# Designing a Nanobody Against a DUF4258 Domain-Containing Protein

The target, from a DUF4258 domain-containing protein of Phycisphaerae: MNTNATRAHSTIRRCIEAERFRLSEHFAKRMDDRGLFWADVLAAIDAPTRFEPDGFDAASRARWIVEGPCADGAPIGIVCAIGRDDAGELTVFVTLYWER

The starting nanobody (VHH): QVQLQESGGGLEQAGDSLRLSCAASGLTISNDIIGWFRQAPGKEREFVAYIWVIINKTYYTNSVKGRFTISRDNAKNTVYLQMNSLKPEDTAVYYCARLGMRRGYESPEGYDYWGQGTQVTVSS

This is the structural model for those sequences.
């Protein structure tokens, strides 16, 4: 991973640890439809096989693609956005998919 | 830092209704799955219901289905358990909890933060 990706990855992990994150309704519904738990999302984020920028969303938040194995080893992809509010950095989990 | 506080327990007659509250601090409840459990004297904690707050998905154990309703108020960071048509077998200390690793929605071992409990007593 390059320096920007390493910094973004660290930011996402700090946001999770500090409870500075939000699940979109779409993200949670995708988890439910696929029988995935938060532990699966964390496993993929902790050991990513792909971590790349994905442009910006409508709120000008930098988007990132995180792919990695869920807790049982199956590959998943996660789209999240790093934004800010008055309290600092915030991570929004946007969507989730099976990697093929 | 994370705290869950139940309230609303009391003494009721069979057939009555009661609403329990689970107020949270130190976490944003909309990210979470919140479960209700109950424990009668001399018994293990047993699962009652859960809500996946952000998608408003609910699930109930068979013995309370149709009588109990779990709901949320994100603005108050609170989950409710509406208990209708109460029966003596509903007598227990009721606990709310937050699912930790999100494994085993119905298992107490999956929950990492617990309230102190509120007593519900139903007389015949």

The site combined a target strand (Phe21 to Leu23), a helical face bearing Glu25, Ala28, Met31 and Asp32, and loop residues including Glu19 and Phe37. The nanobody's first binding loop, CDR1, met the strand, CDR2 lay against the helix, and CDR3 reached Glu19, Phe37 and Ala39.

Residues are numbered sequentially along each chain, without an antibody numbering scheme. All structures and binding outcomes were computed, not measured. Each variant was built from and compared with the best design so far, called the template.

## 1. I55K and Y105R

Binder Ile55 rested against target Ala28 and Asp32, and binder Tyr105 against target Phe37. With both made basic, the variant ranked far lower and was discarded. No reliable binding pose emerged. Lost nonpolar packing was a plausible cause, but the effects of the substitutions could not be separated.

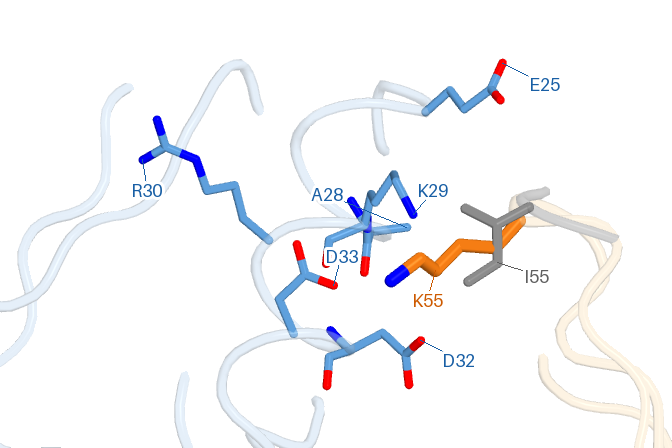
I55K overlaid on the template's pose, with the old side chain gray, the new one orange, and target residues, including Ala28, Lys29 and Asp32, blue. Each close-up shows one of several predicted models, with close polar atoms joined by dashes; the text goes by what most predictions agree on, which may be fewer bonds.

## 2. I55E

Glutamate alone replaced binder Ile55, beside target Ala28 and Asp32. This was computed to be strongly unfavorable, so isoleucine stayed. The nanobody could not be placed with confidence, perhaps because a carboxylate packed poorly against the alanine and was repelled by the aspartate.

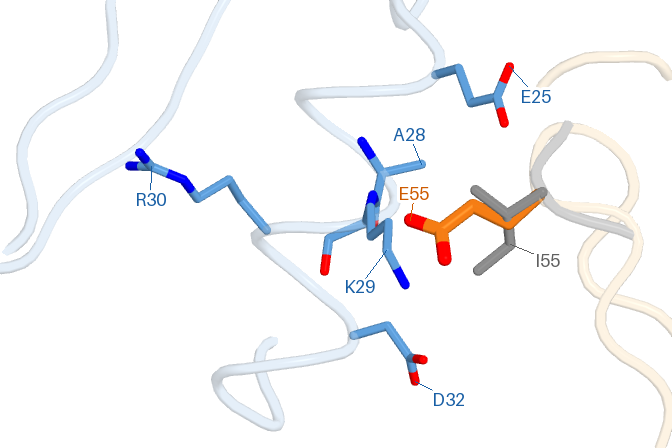
I55E overlaid on the template's pose, near target Glu25, Ala28 and Asp32.

## 3. T28N and R102H

Thr28 in CDR1 only grazed target Arg22, as Arg102 in CDR3 did target Phe37. The double variant ranked higher and became the template. Binder Asn28 made no persistent contact, and His102 remained at the fringe of target Phe37. The contacts did not explain the gain, and neither substitution could be credited alone.

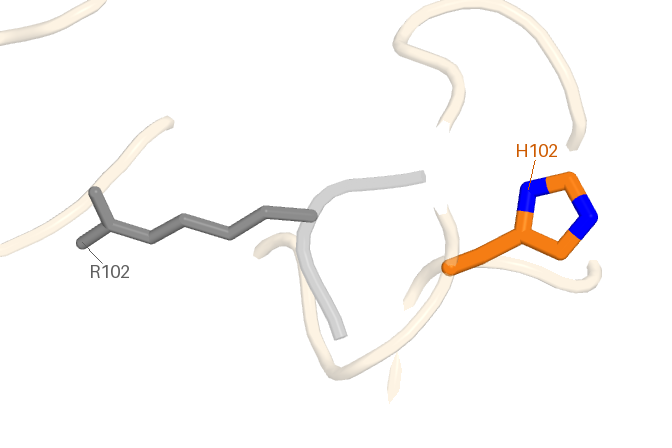
R102H, with the earlier binder overlaid on the new pose and no target residue near enough to draw.

## 4. D32Y

The binder's own Asp32, in CDR1, had no stable partner on the target. With tyrosine there, the modelled interface improved, and the substitution was carried forward. Tyr32 lay against target Glu19 and hydrogen-bonded to it, while binder Arg103 gained a hydrogen bond to the backbone of target Gly35. The benefit probably came from replacing a negative charge near a glutamate with a ring bearing a hydrogen-bond donor.

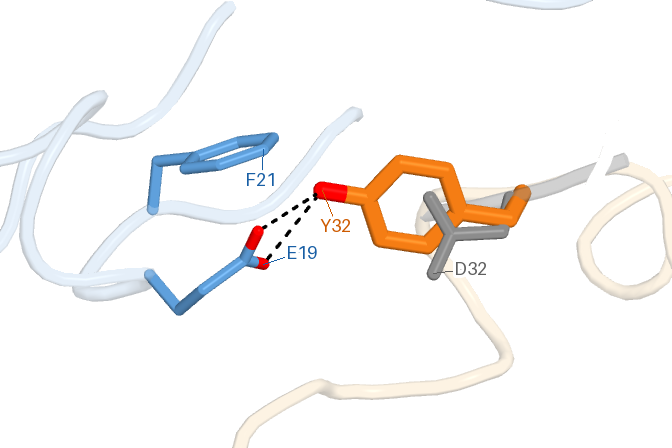
D32Y with target Glu19 and Phe21.

## 5. W52R

Trp52 in CDR2 covered target Ala28, Met31 and Asp32. Changing it to arginine left the ranking about level, and the template kept tryptophan. Arg52 gave up the alanine and methionine contacts but formed a salt bridge with target Asp32, and binder Asn31 gained packing against target Leu23. The new interactions may have offset the lost nonpolar ones.

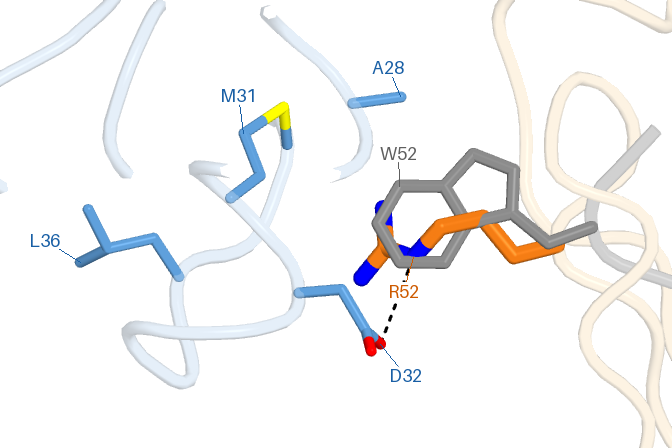
W52R with target Ala28, Met31, Asp32 and Leu36.

## 6. R98K

Arg98 in CDR3 formed a salt bridge with target Glu19. Lysine was computed to be roughly neutral and was not adopted. The shorter side chain made no lasting contact, and binder Arg103 lost both its hydrogen bond to target Gly35 and a salt bridge with target Asp40. These polar links apparently contributed little net benefit.

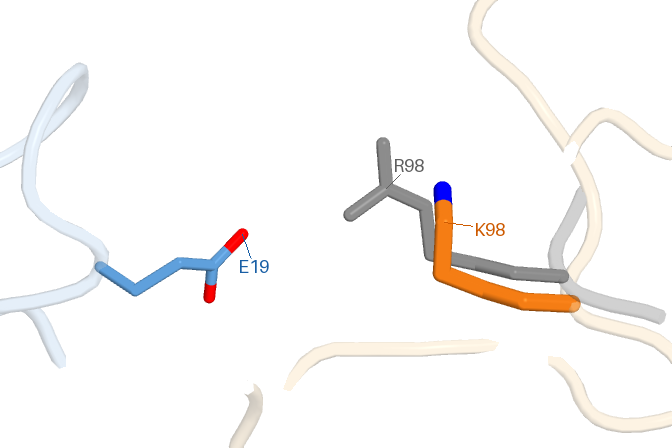
R98K with target Glu19.

## 7. N28Y and R98H

In this template, binder Asn28 brushed target Glu19 and Arg22, while binder Arg98 paired with that glutamate. Replacing both gave a similar rank, and the template stood. Tyr28 leaned on target Arg22, whereas His98 had no consistent partner. A gain might have cancelled a loss, although R98K had already suggested that the salt bridge was dispensable.

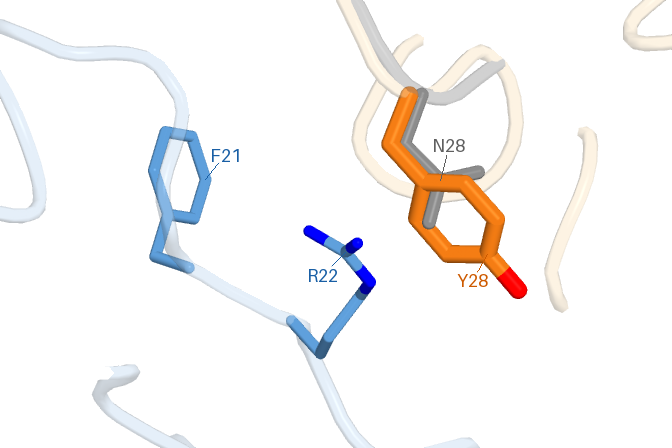
N28Y with target Phe21 and Arg22.

## 8. L27F and I55Y

Leu27 in CDR1 scarcely reached target Glu19, and binder Ile55 nestled against target Ala28, Lys29 and Asp32. With aromatic rings at both positions, the modelled interface deteriorated sharply, and the pair was dropped. No dependable pose was found. Either ring may have been too bulky, though every replacement of Ile55 so far had accompanied a large loss.

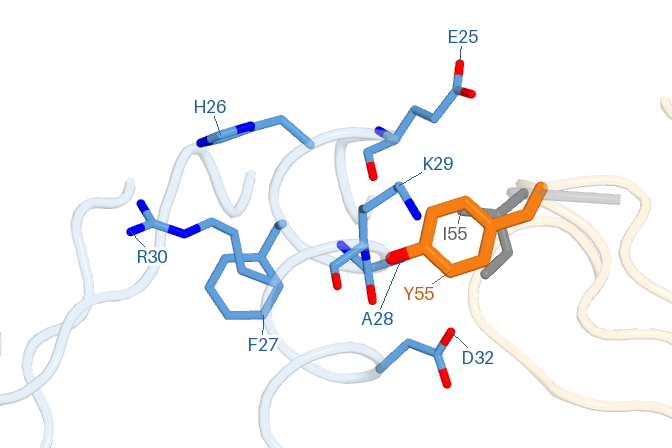
I55Y overlaid on the template's pose, near target Ala28, Lys29 and Asp32.

## 9. Y32K

Lysine replaced binder Tyr32, which held target Glu19 through packing and a hydrogen bond. The variant ranked far below the template, so tyrosine remained. Its pose was uncertain despite a charge complementary to the glutamate. Since tyrosine had also outperformed aspartate, its flat, uncharged ring probably suited this position better than either charge.

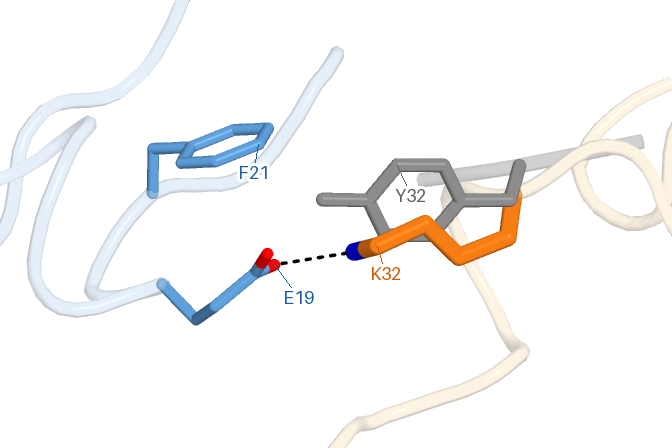
Y32K with target Glu19 and Phe21.

## 10. K57G

Lys57 in CDR2 lay along target Asp32 and formed a salt bridge with it. Removing the side chain was computed to be highly unfavorable, and lysine was retained. Gly57 no longer engaged the target. The lost charge pair was the likeliest cause, although glycine may also have loosened the loop.

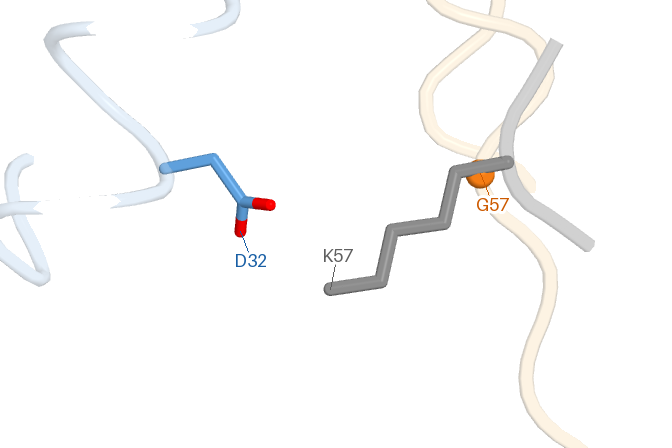
K57G with target Asp32.

## 11. N31D and W52I

Binder Asn31 hydrogen-bonded to the backbone of target Phe21 and Leu23 and packed against the former; binder Trp52 spanned target Ala28, Met31 and Asp32. The variant ranked much lower and was set aside, with no trustworthy pose. Aspartate lacks asparagine's side-chain hydrogen-bond donor, and isoleucine has less reach than tryptophan or arginine, so either could have been responsible.

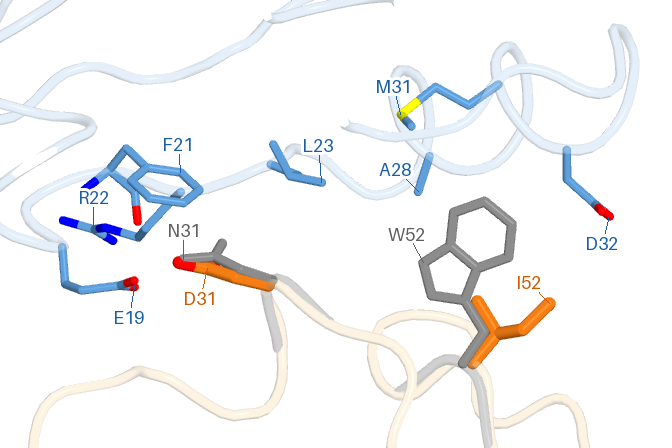
N31D and W52I overlaid on the template's pose, near target Phe21, Leu23, Ala28, Met31 and Asp32.

## 12. Y105Q

Tyr105 in CDR3 sat against target Phe37. With glutamine in its place, the modelled interface was about as good, and the template was unchanged. Gln105 maintained the same contact, suggesting that an aromatic ring was not required here.

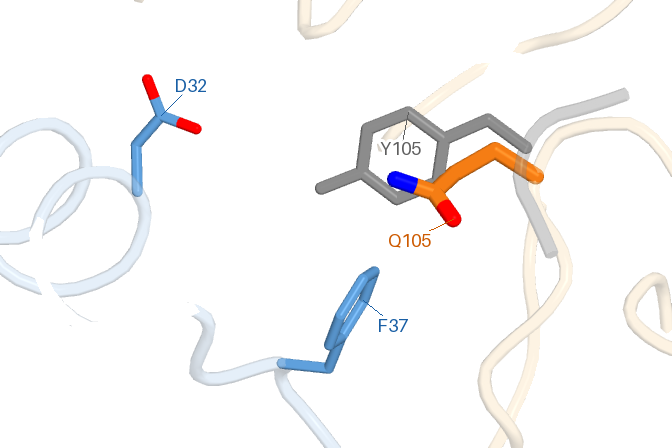
Y105Q with target Asp32 and Phe37.

## 13. N28Q

Binder Asn28, in glancing contact with target Glu19 and Arg22, was lengthened by one methylene group. The rank hardly moved, so asparagine stayed. Gln28 settled against target Arg22, as tyrosine had, which suggested that closer packing there offered little.

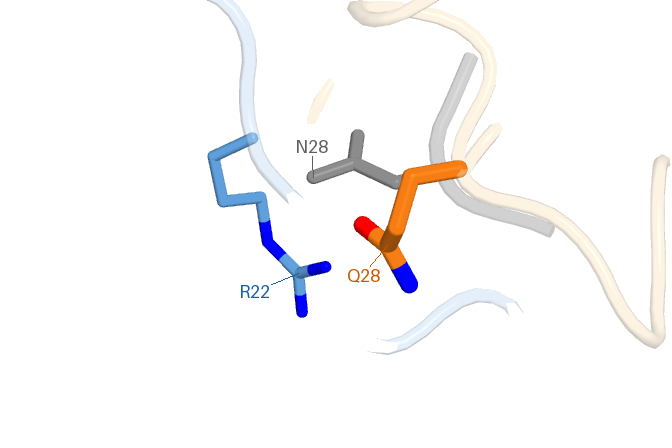
N28Q with target Arg22.

## 14. H102G

His102 in CDR3, which only skimmed target Phe37, was reduced to glycine. The modelled interface improved greatly, making this variant the template. Gly102 still made only marginal contact, but neighboring Arg103 gained packing against target Ala71 and lost its hydrogen bond to target Gly35. Glycine permits backbone angles that arginine and histidine disfavor, and may have let the loop seat Arg103 better.

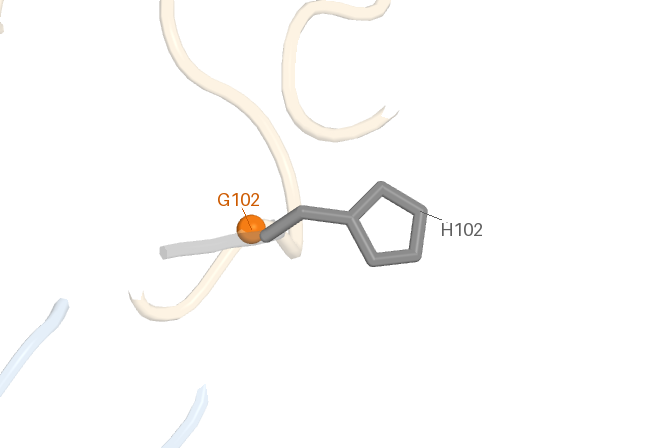
H102G, with no target residue near enough to draw.

## 15. R103K

Binder Arg103 now touched target Phe37 and Ala71 and formed salt bridges with target Asp40 and Asp72. The lysine variant ranked about equally and was not carried forward. Lys103 preserved the salt bridges and packed against target Phe37 and Asp40. A long, positive side chain therefore seemed sufficient.

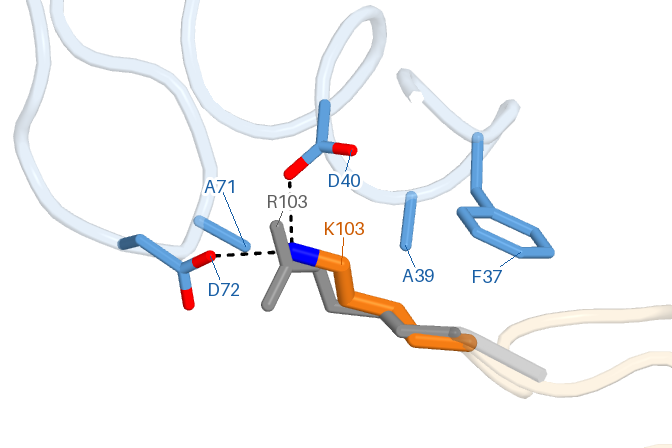
R103K with target Phe37, Asp40, Ala71 and Asp72.

## 16. I54Y

Ile54 in CDR2 abutted target Glu25. Tyrosine at this position was computed to be very unfavorable, and the template kept isoleucine. The variant had no well-defined pose, possibly because the larger ring could not fit where CDR2 met the target helix.

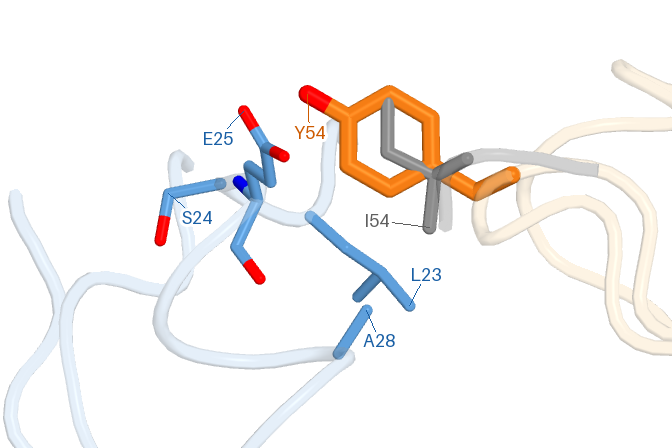
I54Y with target Leu23, Ser24, Glu25 and Ala28.

## 17. R103E and Y105D

Binder Arg103 paired with target Asp40 and Asp72 and, like binder Tyr105, contacted target Phe37. When both binder residues became acidic, the variant ranked far lower and was rejected. No convincing pose remained. Repulsion from the target aspartates was a likely reason, although neither substitution was tested alone.

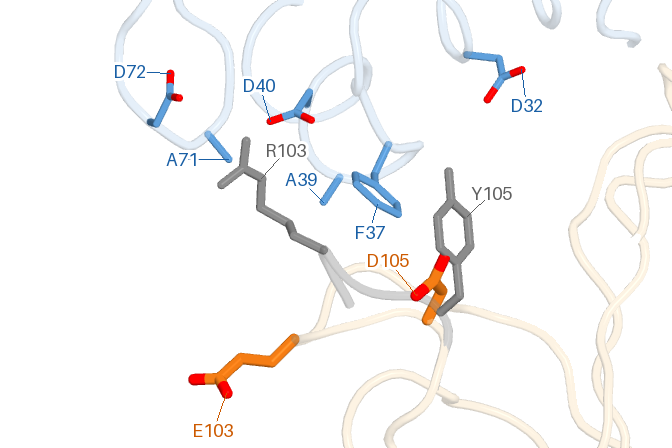
R103E and Y105D overlaid on the template's pose, near target Phe37, Asp40 and Asp72.

## The resulting design

The best design carried T28N, D32Y and R102G, the last reached by way of histidine. It ranked far higher than the starting nanobody, and its interface was predicted with confidence.

Its sequence: QVQLQESGGGLEQAGDSLRLSCAASGLNISNYIIGWFRQAPGKEREFVAYIWVIINKTYYTNSVKGRFTISRDNAKNTVYLQMNSLKPEDTAVYYCARLGMGRGYESPEGYDYWGQGTQVTVSS

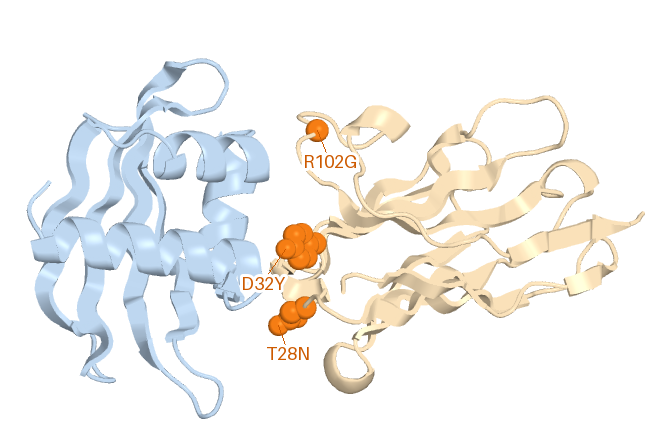
The whole final complex, with the target pale blue, the binder pale orange, and side chains that differ from the start as orange spheres.

## What this target wants from a binder

Along the target helix, the predictions favor compact nonpolar side chains at binder positions 54 and 55, where isoleucines met target Glu25, Ala28, Lys29 and Asp32. They also favor binder Lys57 opposite target Asp32, and accept either tryptophan or arginine at binder position 52.

Near the target strand, they favor binder Tyr32 against target Glu19. Binder Asn31, which bonded to the strand's backbone, appears worth keeping, although it was never changed alone.

In CDR3, they favor glycine at position 102 beside a long, positive residue at 103, facing target Asp40 and Asp72. Binder positions 28 and 98 were more tolerant, and 105 accepted glutamine in place of tyrosine.

The predictions argue against a bulky ring at binder position 54, acid at 55, lysine at 32 and glycine at 57. With less certainty, because the substitutions came in pairs, they also disfavor lysine or tyrosine at 55, acid at 103 and either charge at 105.